Target sequence, the bacterial Clp protease adaptor ClpS: MADETTVTHGDLTGIDTDVDVIDDITTAAKVILYNDEIHTFEDVINQLIKAIDCTLEKAESLTWEVHTNGKAVVFSGEIHDCLKVSSILEEIALHTQIEY

Starting minibinder sequence: SRELERFMRSALAEARAGGNVIFYRALKKLVRFIRRRLREGKSREEVIEAAERMVAWFARMYRRFAPGYGFTAESIERDLADFAEIFRQMAERI

The predicted pose of the binder on its target:
Amino acid sequence: MADETTVTHGDLTGIDTDVDVIDDITTAAKVILYNDEIHTFEDVINQLIKAIDCTLEKAESLTWEVHTNGKAVVFSGEIHDCLKVSSILEEIALHTQIEY
Amino acid sequence: SRELERFMRSALAEARAGGNVIFYRALKKLVRFIRRRLREGKSREEVIEAAERMVAWFARMYRRFAPGYGFTAESIERDLADFAEIFRQMAERI
């Protein structure tokens, strides 16, 4: 007389949409900065310090990475922080993308 | 001004053919900066001063990071001497 019925909680698992949204919110987002041929290295360095409150050494390293690789992940965090960072970088028309 | 543009196009073509993409991208950034600032009516002195800061920063970072890519000290200094000479010739023609 083994219990072969799965008294399922499956009917209760039909709310995947809300769970997916919650899980996506907790996933770290990334701000990607793209290279351009308009801004000086100083422009990029100064704007990075403003946007992510990093050291000069970090801003220089990121600027070099953007130069050599064409792009760099300059910030990772919650989506609302990434939006703020992207907004500050784009104040001087730098090109960014947020990747989830 | 036509002389400057002719020189810049020639220098970019040579840099691209040389195969050092880091050098080529830096030179391209410098050329586009100079073109833009001159079109905006910036003075010769202002354009040269800002370009000098770009060249100096590139030289400092290239020395710092290029050894990690396996570039020799000799090739690094040769590349930077070439870059500085190209800039000097552009500045002459501005």

The site on ClpS combines a loop, Asn35 to Thr40, with a helical surface that includes Phe41, Ile45, Trp64 and several glutamates. The 94-residue binder faces it with its second and third helices. Each mutant is compared with the template, the best design so far. All structures and outcomes are computed, and none has been confirmed by experiment.

## Position 57

Problem: Assume lysine is introduced in place of the binder's Trp57. Is binding predicted to drop?

Solution: Yes, it is predicted to drop sharply. From helix 3, the tryptophan lies against the target's Phe41, Ile45, Glu60, Thr63 and Trp64, and hydrogen-bonds to that glutamate. The mutant has no reliable bound arrangement, probably because a flexible, charged side chain covers this largely nonpolar patch poorly.

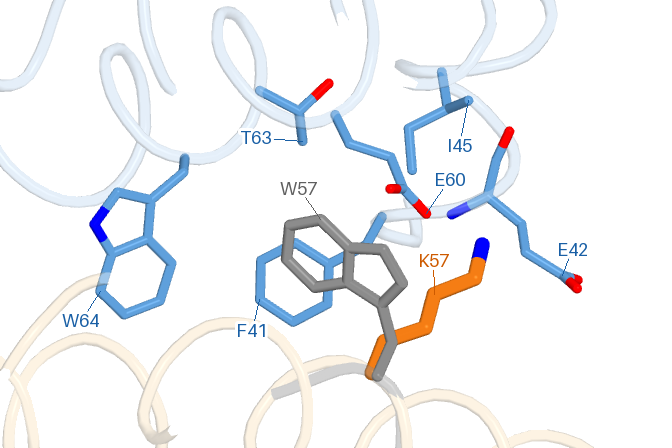
Lysine (orange) in place of Trp57 (gray), overlaid on the template's pose, with target residues including Phe41, Ile45 and Trp64 in blue. In every panel, a dashed line is a polar contact in that particular model; the text counts only contacts that most of the models share.

## Positions 14, 29 and 57

Problem: Indicate whether phenylalanine in place of both Glu14 and Lys29, with serine in place of Trp57, raises, lowers or preserves predicted binding.

Solution: It lowers predicted binding greatly. The binder's Phe29 rests along the target loop but cannot make lysine's hydrogen bonds to the backbone of Asp36 and His39. Its Ser57 hydrogen-bonds to the target's Glu42 but gives up all of tryptophan's packing. Position 14 has no steady contact either way. Both losses plausibly matter, though their shares cannot be separated.

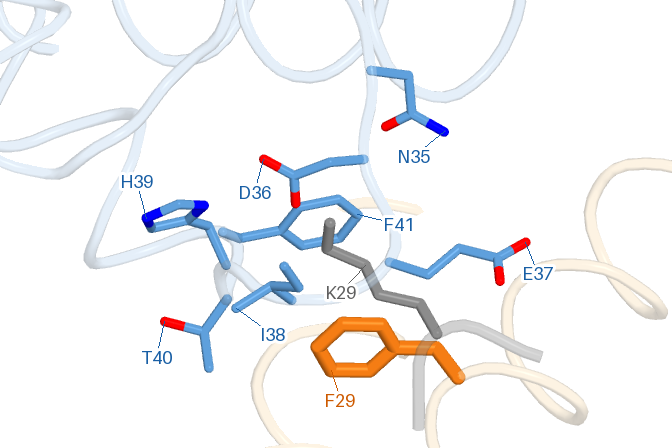
Phenylalanine in place of Lys29, beside target residues Asn35 to Phe41.

## Position 25

Problem: Given asparagine in place of Arg25, would the binder be expected to hold the target more firmly?

Solution: No, less firmly, according to the prediction. The arginine, on helix 2, hydrogen-bonds to the backbone of the target's Thr68. Asparagine seems too short to do so and only grazes neighboring His67. The binder's Trp57 also loses contact with the target's Trp64.

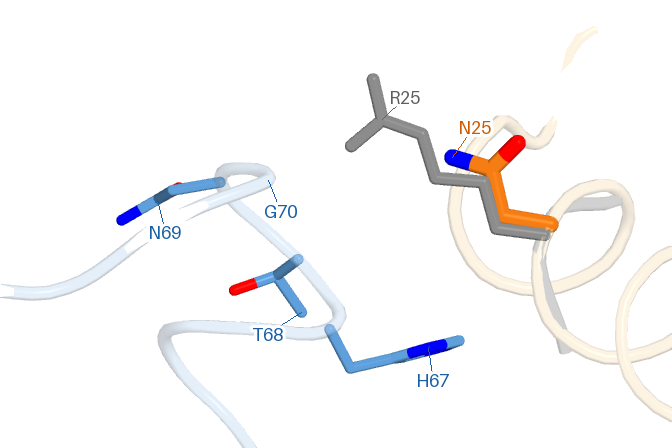
Asparagine in place of Arg25, near target residues His67 to Gly70.

## Position 32

Problem: If the binder carried asparagine in place of Arg32, would its predicted binding get stronger?

Solution: No, predicted binding stays about the same, and the template is kept. Arginine lies against the target's Glu37 and forms a salt bridge with it, whereas asparagine hydrogen-bonds to that residue's backbone. The salt bridge therefore appears replaceable.

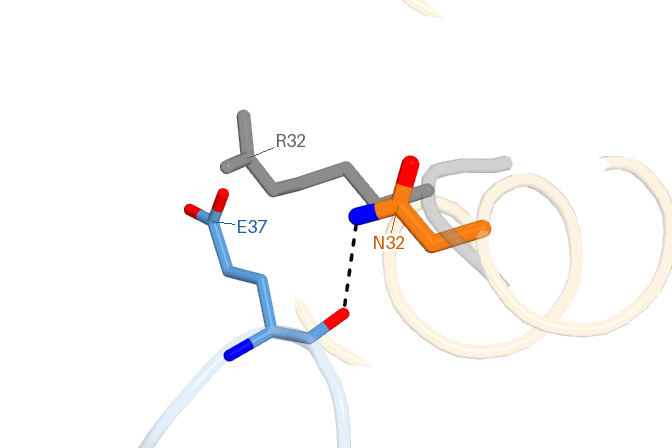
Asparagine in place of Arg32, beside the target's Glu37.

## Position 61

Problem: With arginine in place of Met61, is the binder predicted to hold on as well as before?

Solution: No, its predicted hold is far weaker. The methionine, on helix 3, sits against the target's Glu60 and Trp64, and the mutant cannot be placed on the target with confidence. Despite the nearby glutamate, burying a bulky charged group here probably costs too much.

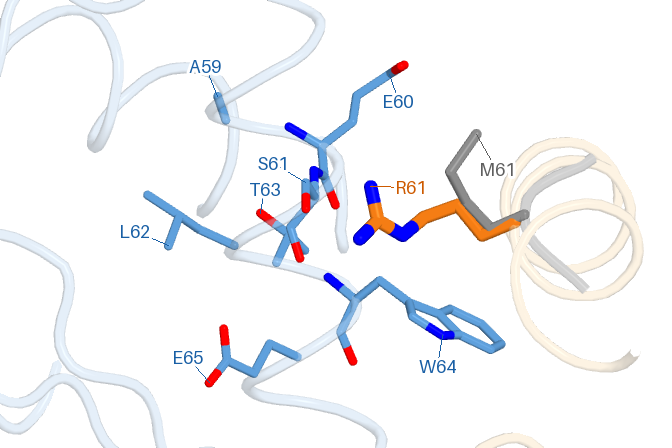
Arginine in place of Met61, overlaid on the template's pose beside target residues Ala59 to Glu65.

## Positions 26, 36 and 54

Problem: Would tyrosine in place of both Ala26 and Arg36, with serine in place of Met54, likely compromise the binder's hold?

Solution: Yes, the modelled hold weakens. The binder's Tyr26 adds packing against the target's Phe41 and His67. Tyrosine at 36 still touches the target's Ile38 but loses arginine's hydrogen bond to its backbone, and serine keeps methionine's contact with the target's Thr40. Elsewhere, the binder's Trp57 parts from the target's Thr63 and Trp64. The added bulk may unsettle the interface, but no single substitution can be blamed.

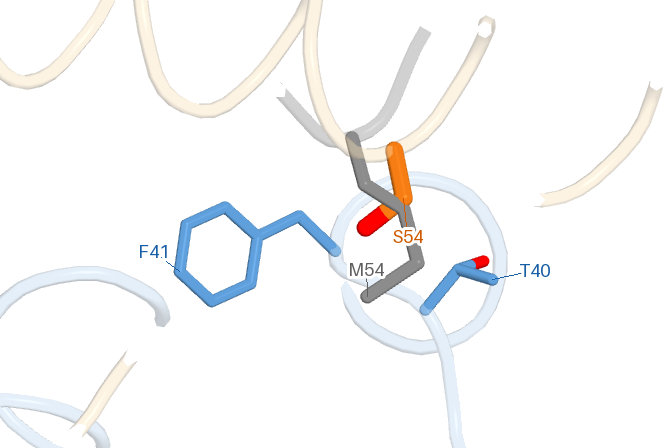
Serine in place of Met54, beside the target's Thr40 and Phe41.

## Position 61 again

Problem: Assume histidine is introduced in place of Met61. Is binding predicted to drop?

Solution: Yes, it is predicted to drop. Histidine touches the target's Glu60 and Trp64 just as methionine does, although the binder's Phe65 loses contact with the target's Ser61. The contacts explain little; a rigid, polar ring may suit this spot less well than a pliable nonpolar chain.

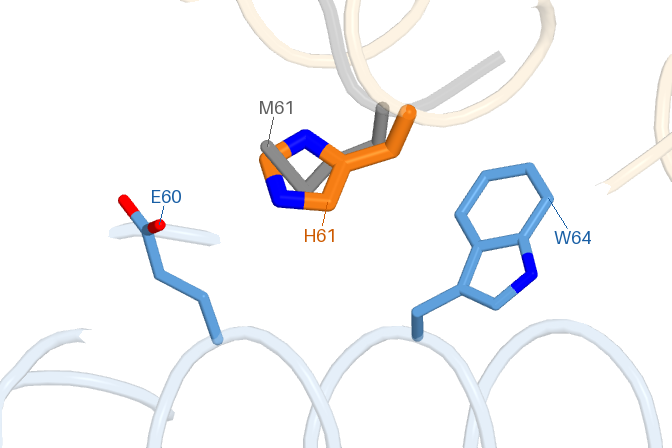
Histidine in place of Met61, with the target's Glu60 and Trp64.

## Position 29

Problem: Indicate whether histidine in place of Lys29 raises, lowers or preserves predicted binding.

Solution: It lowers predicted binding. Histidine keeps the packing against the target's Glu37 and Phe41 but loses the hydrogen bonds to the backbone of Asp36 and His39. This suggests that polar anchoring to the loop matters beyond simply filling the space.

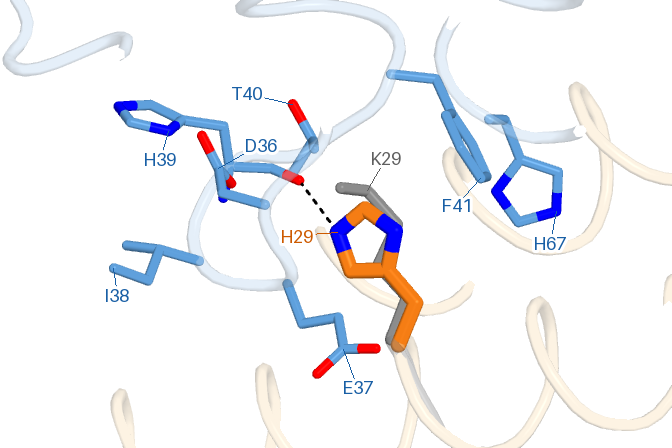
Histidine in place of Lys29, with target residues Asp36 to Phe41 and His67.

## Position 32 again

Problem: Given leucine in place of Arg32, would the binder be expected to hold the target more firmly?

Solution: Yes, the predicted hold is firmer, and this mutant becomes the template. Leucine stays against the target's Glu37 without the salt bridge. No new contact explains the gain. Leucine favors helices and has less flexibility to lose on binding than arginine, which may help.

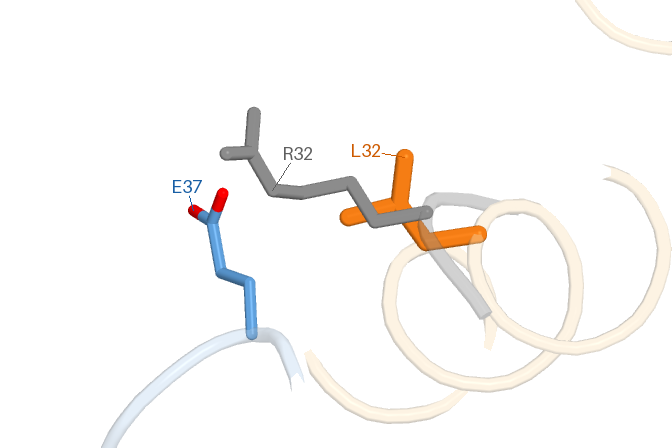
Leucine in place of Arg32, beside the target's Glu37.

## Position 66

Problem: If the binder carried glycine in place of Ala66, would its predicted binding get stronger?

Solution: No, predicted binding stays about level, so the template stands. Alanine has no steady target contact, and glycine only brushes the target's Trp64. The binder's Trp57, Phe58 and Met61 gain contacts while Trp57 loses others, changes that apparently balance out.

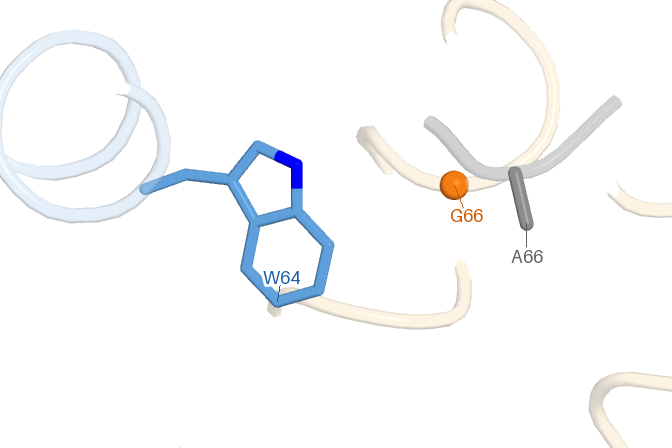
Glycine in place of Ala66, near the target's Trp64.

## Position 57 again

Problem: With phenylalanine in place of Trp57, is the binder predicted to hold on as well as before?

Solution: Yes, about as well in the prediction, though the template keeps tryptophan. Phenylalanine still covers the target's Phe41, Ile45, Glu60 and Thr63, without the hydrogen bond to Glu60 or the contact with Trp64. Set beside lysine and serine, this suggests that a large nonpolar ring is what counts.

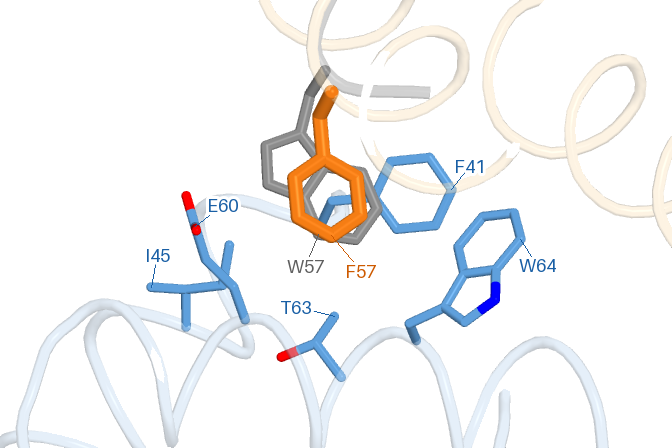
Phenylalanine in place of Trp57, with the target's Phe41, Ile45, Glu60, Thr63 and Trp64.

## Position 22

Problem: Would proline in place of Ile22 likely compromise the binder's hold?

Solution: Unlikely; the hold is predicted to tighten, and proline joins Leu32 in the template. Like isoleucine, it touches the target's Trp64 and Thr68 and makes a backbone hydrogen bond to His67. Contacts elsewhere are both gained and lost, so they offer no clear explanation. Proline's rigid ring may steady the beginning of helix 2.

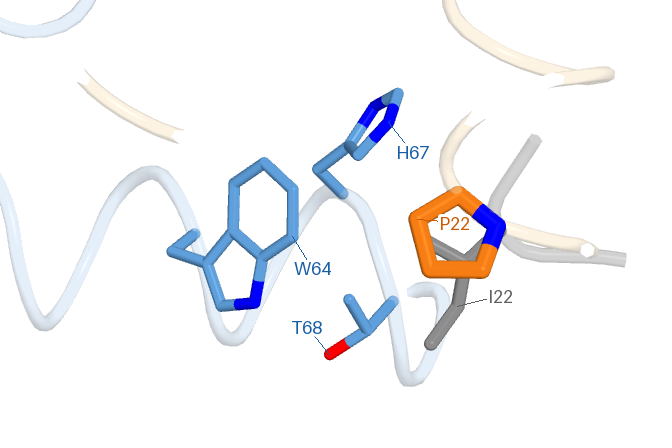
Proline in place of Ile22, with the target's Trp64, His67 and Thr68.

## Positions 54, 61 and 66

Problem: Assume the binder has glutamine in place of Met54, leucine in place of Met61 and glycine in place of Ala66. Is binding predicted to drop?

Solution: No, it is predicted to rise, and all three substitutions enter the template. Glutamine keeps the contact with the target's Thr40. Methionine at 61 by now touches the target's Phe41, Ile45, Glu60, Thr63 and Trp64, and leucine retains all but Thr63. Glycine again just brushes the target's Trp64. Since glycine alone makes little difference on an earlier template, the gain may come from leucine's fit or from glutamine, but neither is tested separately.

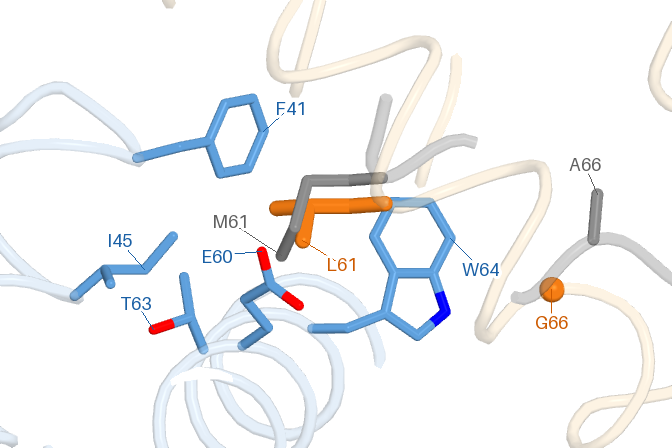
Leucine in place of Met61 and glycine in place of Ala66, with target residues including Phe41, Ile45 and Trp64.

## Position 29 again

Problem: Indicate whether methionine in place of Lys29 raises, lowers or preserves predicted binding.

Solution: It lowers predicted binding severely, leaving no trustworthy model of the complex. Methionine has a similar shape to lysine but lacks the amino group that bonds to the backbone of the target's Asp36 and His39. Losing that anchor is the likely cause.

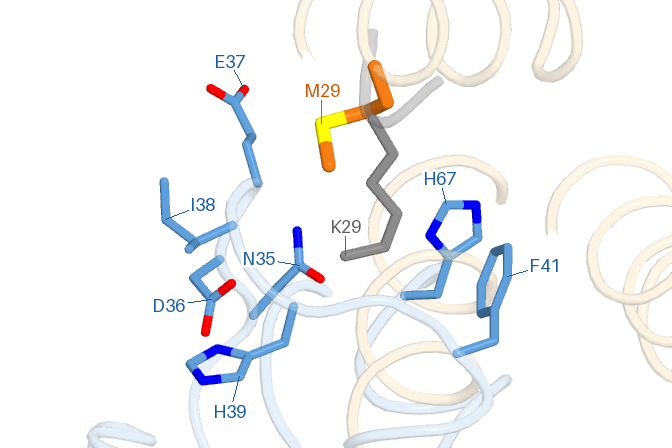
Methionine in place of Lys29, overlaid on the template's pose near the target's Asp36, Glu37, His39 and Phe41.

## Positions 9, 32 and 54

Problem: Given asparagine in place of both Arg9 and Leu32, with glutamate in place of Gln54, would the binder be expected to hold on more firmly?

Solution: No, the predicted hold is about as firm as before, and the template is unchanged. Position 9, on helix 1, has no steady target contact. Asparagine at 32 trades packing against the target's Glu37 for a hydrogen bond to its backbone. Glutamate stays against the target's Thr40 and adds a hydrogen bond to the backbone of Phe41. The new bonds may offset the loss of leucine.

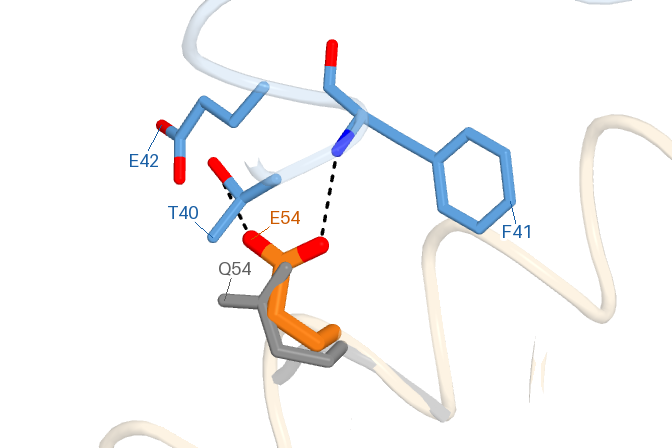
Glutamate in place of Gln54, with the target's Thr40, Phe41 and Glu42.

## Position 29 revisited

Problem: If the binder carried asparagine in place of Lys29, would its predicted binding get stronger?

Solution: No, predicted binding stays about the same, and lysine is retained. Asparagine loses lysine's packing but still hydrogen-bonds to the target's backbone, now at Glu37 and His39. Neither histidine nor phenylalanine makes such bonds here, and methionine's side chain cannot donate them, so bonding to the loop seems more important than positive charge.

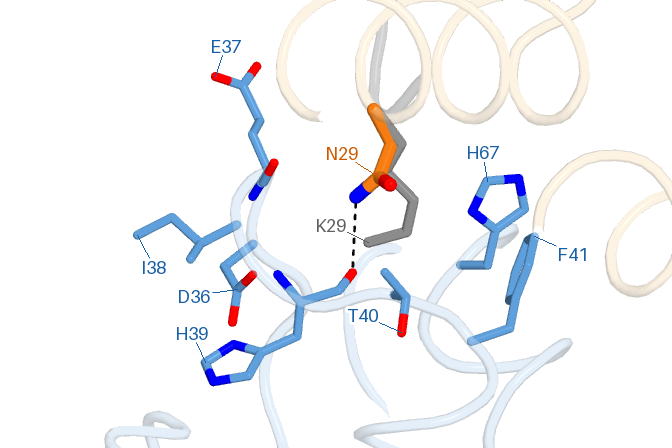
Asparagine in place of Lys29, with target residues Asp36 to Phe41 and His67.

## The best design and what ClpS favors

The best design carries Pro22, Leu32, Gln54, Leu61 and Gly66. Its interface is confidently modelled, and it is predicted to bind far better than the starting sequence.

Final sequence: SRELERFMRSALAEARAGGNVPFYRALKKLVLFIRRRLREGKSREEVIEAAERQVAWFARLYRRFGPGYGFTAESIERDLADFAEIFRQMAERI

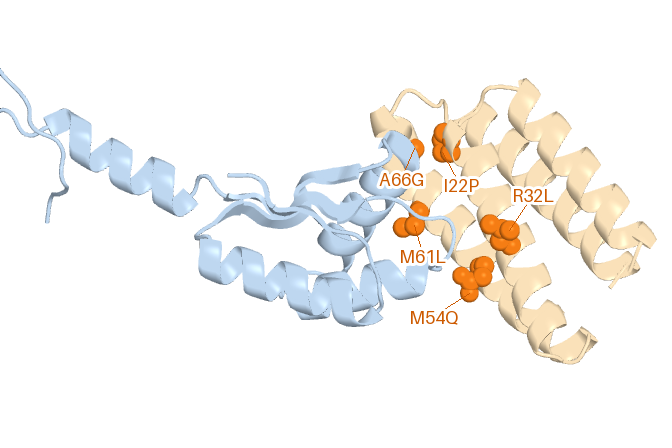
The final complex, with the target in pale blue, the binder in pale orange and the side chains that differ from the start as orange spheres.

The predictions favor nonpolar cover for the target's Phe41, Ile45 and Trp64. The binder supplies it with tryptophan or phenylalanine at 57 and leucine or methionine at 61, alongside aromatic residues at 58, 62, 65 and 69. Its arginines at 53, 60 and 64 pair with the surrounding target glutamates, though their value is untested.

Along helix 2, the predictions favor side chains that hydrogen-bond to the target's backbone: arginine at 25, and lysine or asparagine at 29. They also prefer proline to isoleucine at 22 and leucine to arginine at 32, while position 54 on helix 3 appears to tolerate polar residues. They argue against shortening 25 to asparagine, putting lysine at 57, placing arginine or histidine at 61, or giving 29 a side chain that fails to hydrogen-bond to the target's loop.